# A minibinder against S-adenosylmethionine decarboxylase proenzyme

A tyrosine sits in a loop near the N terminus of this target, the S-adenosylmethionine decarboxylase proenzyme from Planctomycetota. It marks one end of a site that runs across a pair of strands to a helix. Every structure and binding outcome described here was computed, and none was measured.

Target sequence: MTFRRIYELYKGRHLLIDCQGVPRDVCLNDQLILESMAKAATRAGATVISQVRYHFGHNSPPGFTAMVLLDESHCSAHCYADLGLMALDIFTCGRTNPSDILKYILEDVDLGQVTTVQMPRFTVPVTPVTSTSSPHLEAPLSGIADHGGSLELIEE

Starting binder, 93 residues: GEEEYLSKNQSKALLVFLEIFLQDVEFSIERLPNIDEDLKKAAYRAMDRLQRLIEYFQAGGRRINLKEARELLSRAEEVSEIFAEILERRENQ

Folding the sequences together gives this model.
């Protein structure tokens, strides 16, 4: 269908989503949002590699960060429960359309008023560049201590 | 009988998906060289009709019934068909 031809014009797509008026119980439910993102990504044809969530509120307003690592892609959510605010970030470089992922999330979860910006990525010719610095950081950090939250690493 | 309705969540998801679809079409049209001007005008008119319908449902905030959902999708298909014609015309140049 012609919709697919539109999405084939770019190597990468980055969908930025701001949500306002998100129900407080949704903004406190990092497990629900993480699971919804992972299920939505799978339904859209992406391969889930790893999942992580971190519930914060120790010295800050309560909320969470949730991230799903996908093959050549990712999804993330940041939520502030007292403000009813959520920011989603869906970046894909393969065949997966990030708008399909968002559609499936929205079918499952009430995220309030949703505003979106899509940015095509890798639209400018790139001269190869040798990177000389990258932190060689080790394995996922099960048991990371923090002062008011919990960190869970969920792998498929 | 009574009309079938999308859920509130499904209604919102459809409208957000269609907004993103329109953003993709506009971005693509603005980056393609040598587009036929009559087709470009037709595309933007079709896109505007869909955008107005999206805004109407967003302002109402109510559930979308199946007839209304089919109308939205029909408008999106109209946009998609004109865009396909734009691409086809370019391939023949």
């Amino acid at each position: 269908m012609t919709f697919r031809r539109i999405y084939e014009l770019y190597k990468g797509r980055h969908l930025l989503i701001d949500c306002q008026g998100v129900p407080r119980d949704v903004c406190l439910n990092d497990q629900l949002i993480l699971e919804s993102m992972a299920k939505a990504a799978t339904r859209a044809g992406a391969t889930v590699i790893s999942q992580v969530r971190y519930h914060f509120g120790h010295n800050s307003p309560p909320g969470f960060t949730a991230m799903v690592l996908l093959d050549e892609s990712h999804c993330s959510a940041h939520c502030y429960a007292d403000l009813g605010l959520m920011a989603l970030d869906i970046f894909t470089c393969g065949r997966t359309n990030p708008s399909d992922i968002l559609k499936y999330i929205l079918e499952d979860v009430d995220l309030g008023q949703v505003t979106t910006v899509q940015m095509p990525r890798f639209t400018v010719p790139v001269t190869p560049v040798t990177s000389t610095s990258s932190p060689h950081l080790e394995a996922p950090l099960s048991g990371i201590a923090d002062h008011g939250g919990s960190l869970e690493l969920i792998e498929e | 009988g009574e009309e079938e309705y999308l859920s509130k969540n499904q209604s919102k998801a459809l409208l957000v998906f269609l907004e993103i679809f329109l953003q993709d079409v506009e971005f693509s049209i603005e980056r393609l060289p040598n587009i036929d001007e009559d087709l470009k005008k037709a595309a933007y008119r079709a896109m505007d009709r869909l955008q107005r319908l999206i805004e109407y449902f967003q302002a109402g905030g109510r559930r979308i019934n199946l007839k209304e959902a089919r109308e939205l999708l029909s408008r999106a298909e109209e946009v998609s068909e004109i865009f396909a014609e734009i691409l086809e015309r370019r391939e023949n140049q």

The binder laid helix 1 along the site, with its F27 against that tyrosine, Y10, while helix 3 met the target's N-terminal segment. Each design was compared with its parent, the best design up to that point.

## The middle of helix 1

Once Q23M was made, the binder was predicted to grip about as tightly as the parent, which was retained. Q23 had hydrogen-bonded to the backbone of target T116 and Q118, whereas methionine only grazed T116 in a shifted pose. Those bonds seemed dispensable in this background.

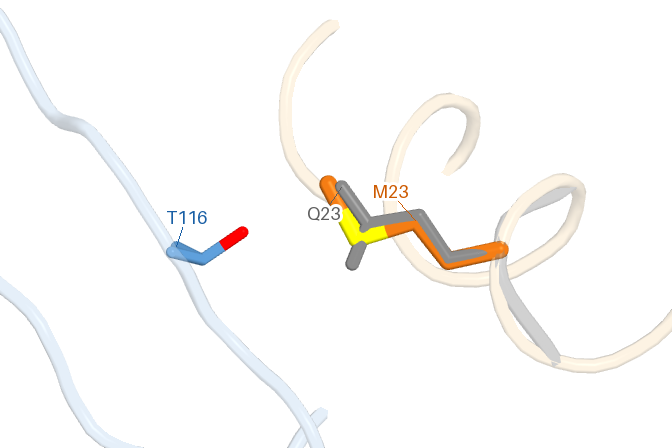
Q23M beside target T116, with the old binder laid onto the new pose, the old side chain gray, the new one orange and target residues blue. Only one of the repeated predictions is pictured each time, with dashes for its possible hydrogen bonds; a bond that most other predictions lack is treated as absent in the text.

With F17H included, the binder was expected to outbind the parent, and it became the new parent. The phenylalanine had rested on S99 and K103 of the target helix. Histidine kept that packing and added hydrogen bonds to target S99 and D100, so a ring able to form polar contacts probably suited this polar patch better.

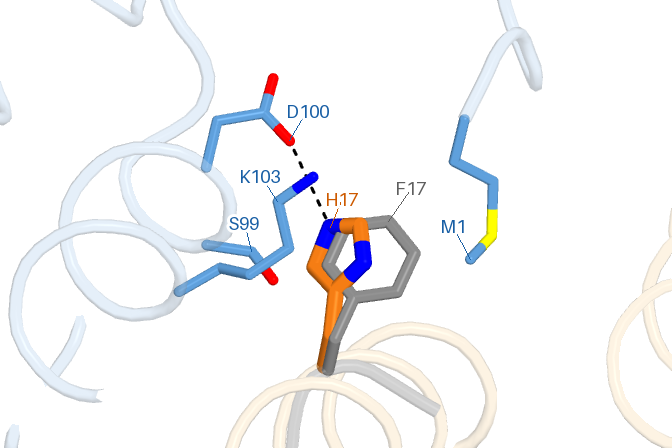
F17H with target M1, S99, D100 and K103.

When the binder took on I20Y, the result was a large predicted loss of binding, and the replacement was dropped. I20 had nestled among target L15, S99, T116 and Q118. The tyrosine design could not be placed reliably, plausibly because its ring was too big for that space.

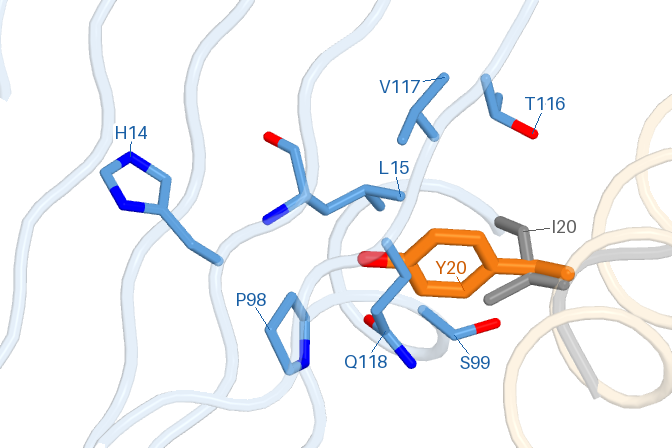
I20Y laid onto the parent's pose, with target L15, S99, T116 and Q118 among the residues drawn.

## Helix 3 and the target's N terminus

Modelled binding after S80M deteriorated, so the serine stayed. It had lain against target F3 from helix 3, but methionine found no consistent partner and the pose moved. A longer side chain may have fitted poorly so close to the target's N terminus.

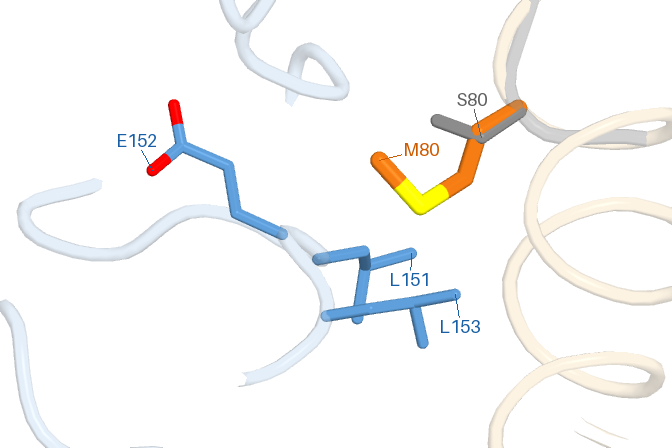
S80M near target L151, E152 and L153, with the old binder laid onto the new pose.

Once F83V was made, the computed grip was about as tight as the parent's, and the replacement was not kept. Valine touched target I6 just as phenylalanine had, and binder L87 picked up target L9. This helix 3 contact apparently did not require an aromatic ring.

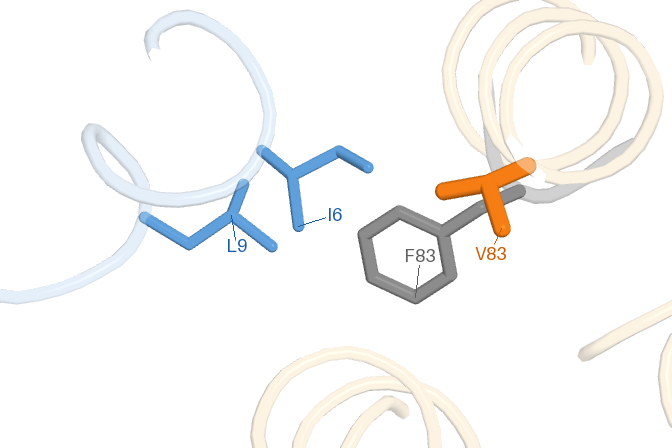
F83V with target I6 and L9.

Carrying L32R+S80I, the binder was predicted to underperform the parent badly, and both were discarded. L32, in the loop after helix 1, had brushed target L9, and S80 had met target F3. No dependable pose emerged. Extra bulk at 80 would fit the methionine result, but the arginine could equally have been responsible.

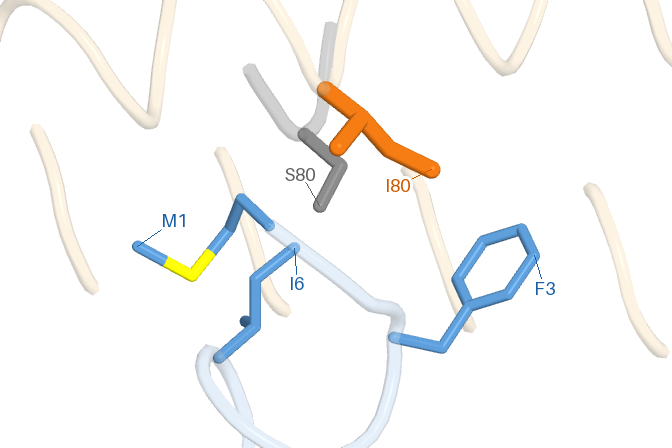
S80I with target M1, F3 and I6.

## The end of helix 1 and the surrounding binder surface

Taking on D24E+R31L brought a large predicted improvement in binding, and this design became the parent. D24 had formed a salt bridge with target R13, hydrogen-bonded to target Q118 and touched target I6. The longer glutamate kept the salt bridge and reached target Y10, packing on it and hydrogen-bonding to it.

Farther along helix 1, R31 had lacked a stable partner, whereas leucine settled against target L9, Y10, P120 and T123, a largely nonpolar patch. Binder F27 also gained target Q118 and M119. Both replacements made chemical sense, and the credit could not be divided between them.

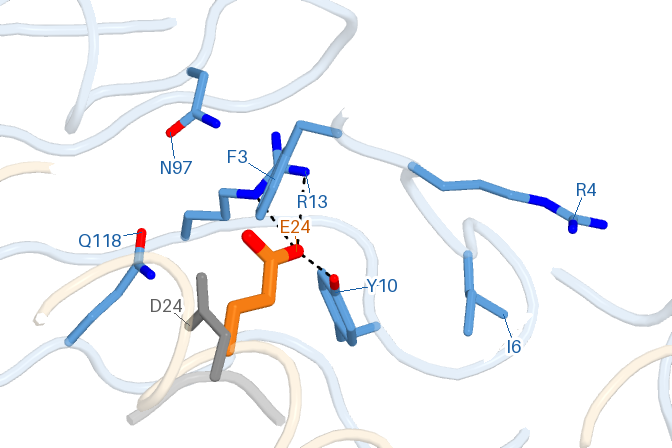
D24E with target residues including I6, Y10, R13 and Q118.

Computed binding after K41R remained comparable, and the parent stood. Neither side chain at this helix 2 position made lasting contact with the target, so exchanging one positive charge for another had little to act on.

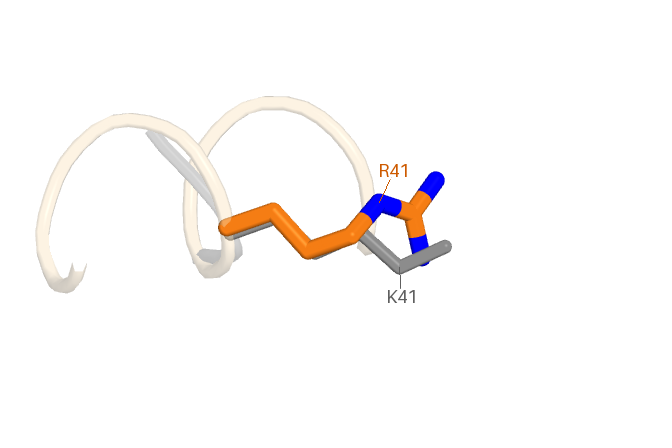
K41R, with no target residue near enough to be drawn.

Once A13I+L31V was made, the binder was expected to grip far more loosely than the parent, and the pair was rejected. Binder A13, early in helix 1, had sat against target K103 and L106, while L31 covered the patch around target Y10. With no trustworthy pose, crowding at 13 and lost reach at 31 both remained possible causes.

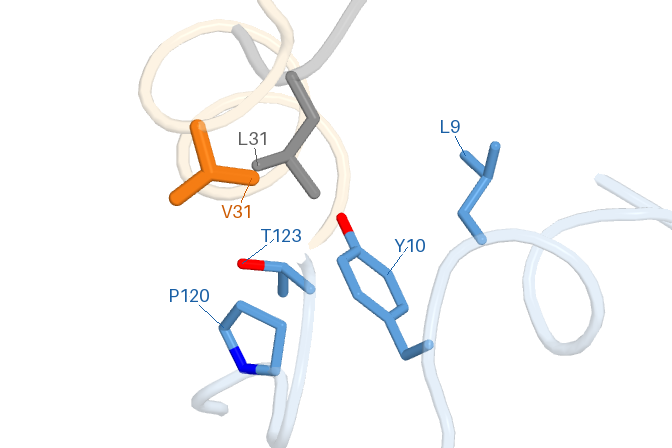
L31V with target L9, Y10, P120 and T123.

With L31F+L32R included, the binder fell far short of the parent in the prediction, and neither was kept. Phenylalanine still met target L9, P120 and T123 but lost Y10. Arginine at 32 touched target L9 as leucine had, and binder Q23 lost a hydrogen bond to target T116. A poorly fitting ring or a charge beside a nonpolar patch might have been to blame, though these modest contact changes hardly explained so large a drop.

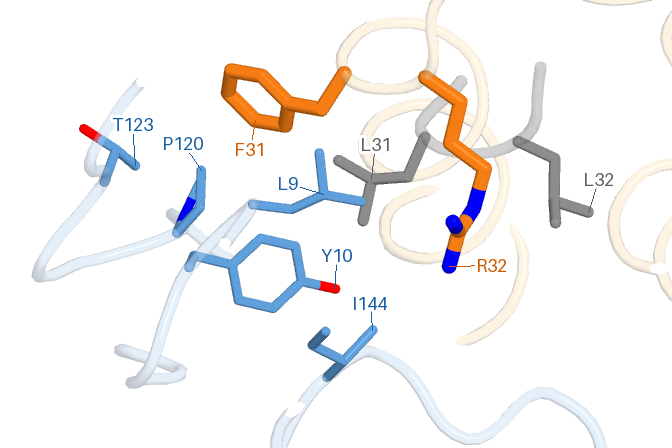
L31F+L32R with target L9, Y10, P120, T123 and I144.

When the binder took on E24I+L73S, the result was a severe predicted loss of binding, so the parent was retained. The design had no reliable pose. Isoleucine could supply neither the glutamate's salt bridge to target R13 nor its hydrogen bond to target Y10. L73 in helix 3 had only skimmed target M1, which made position 24 the likelier cause, although serine might also have disturbed the binder's own packing.

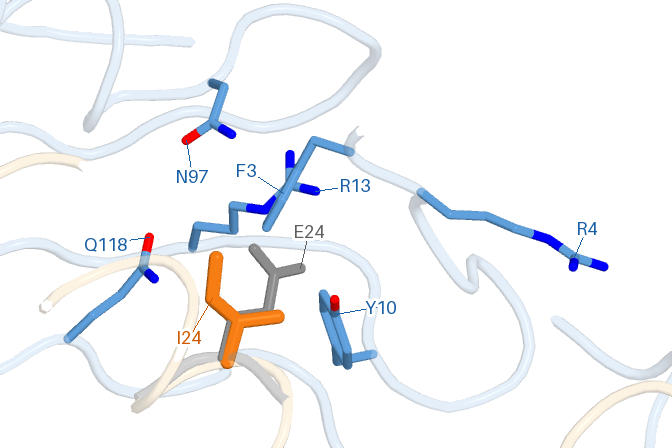
E24I laid onto the parent's pose, with target Y10, R13 and Q118 among the residues drawn.

## Helix 1 across the strands and the N-terminal loop

Modelled binding after I20V+F21Y improved, and both replacements were carried forward. The smaller valine kept the isoleucine's partners, and in a shifted pose its backbone hydrogen-bonded to target Q118. Tyrosine at 21 retained target F3 and added M1. Binder V16 gained target L102 and binder Q23 gained target V117, although H17 lost its bond to target D100. Less bulk at 20 may have let the helix seat more closely, but neither replacement was tested alone.

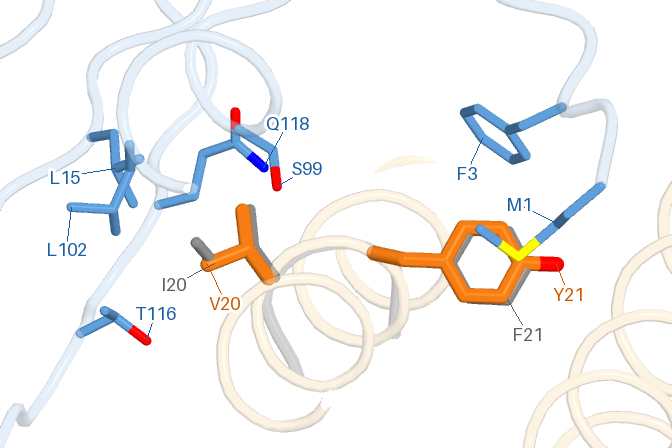
I20V+F21Y with target residues including M1, F3, L15, T116 and Q118.

Once L31V was made by itself, the predicted grip was far looser than the parent's, and leucine stayed. Valine gave up target L9, Y10 and P120 and scarcely reached T123. The pose moved, and the hydrogen bonds from binder E24 to target Y10 and from binder V20 to target Q118 disappeared. Leucine's reach therefore seemed to anchor this end of the helix, and its loss might alone have accounted for the earlier A13I+L31V result.

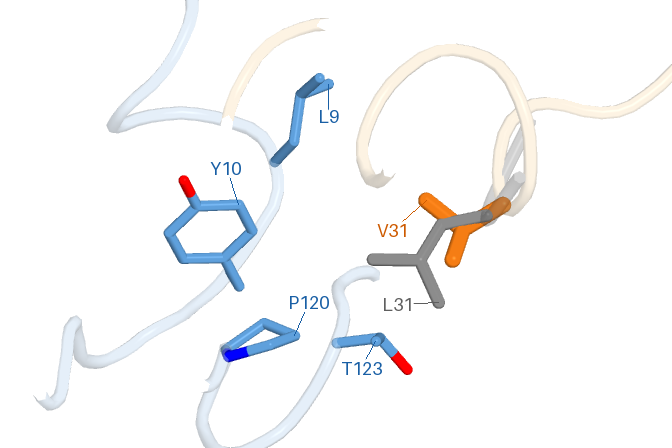
L31V with target L9, Y10, P120 and T123.

With F27L included, the binder was expected to underperform the parent by a wide margin, so this too was dropped. The ring had spanned target Y10, Q118, M119 and P120, while leucine held only Q118 and P120. The pose shifted, separating binder V20 from target Q118 and binder Y21 from target M1. A broad aromatic face was probably needed to bridge the tyrosine loop and the strand.

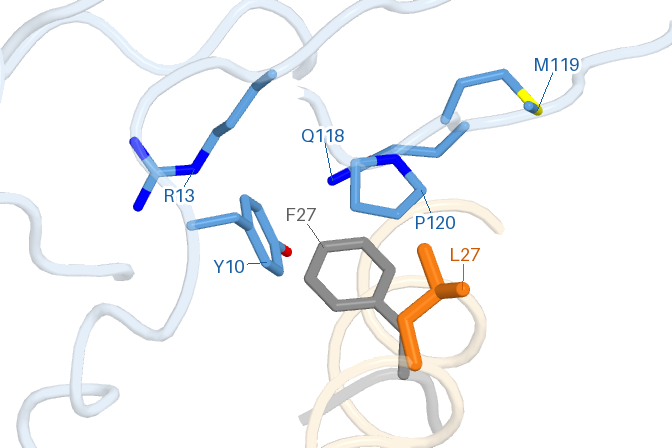
F27L with target Y10, R13, Q118, M119 and P120.

Taking on L18M+E24W produced a large computed loss of binding, and the parent remained. In a shifted pose, residue 18 of helix 1 exchanged target M1 for I144 in the C-terminal tail. Tryptophan still hydrogen-bonded to target Y10 and packed against target R13 and P140, but the salt bridge was gone. As with E24I, losing the acid was a plausible cause, though again a second replacement was present.

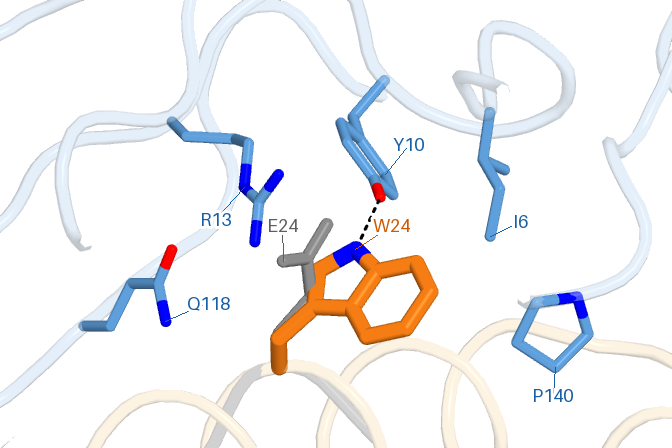
E24W with target I6, Y10, R13, Q118 and P140, the old binder laid onto the new pose.

## The interface as a whole

The best design carried F17H+I20V+F21Y+D24E+R31L. It was predicted to bind far better than the starting binder, with a confidently modelled interface.

Final sequence: GEEEYLSKNQSKALLVHLEVYLQEVEFSIELLPNIDEDLKKAAYRAMDRLQRLIEYFQAGGRRINLKEARELLSRAEEVSEIFAEILERRENQ

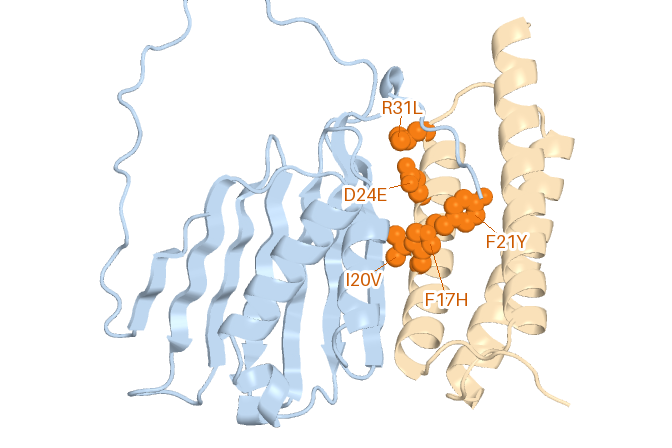
The final complex, with the target pale blue, the binder pale orange and the side chains that differ from the start as orange spheres.

The predictions favored a helix that enclosed target Y10 with three binder residues: an aromatic ring at 27, a leucine at 31, and a glutamate at 24 that also paired with target R13. Mid-helix, they favored a compact aliphatic residue at 20 against the strands, histidine at 17 beside target S99, and, in combination with V20, tyrosine at 21 over target M1 and F3. Binder A13 and V16 covered target L106, and binder K12 paired with target D110, though none of these three was varied alone.

Binder positions 23, 41 and 83 tolerated the replacements tried. The models argued against a large ring at 20, a shorter side chain at 27 or 31, and added bulk at 80. On the less certain evidence of paired replacements, they also disfavored removing the acid at 24 and introducing phenylalanine at 31 or arginine at 32.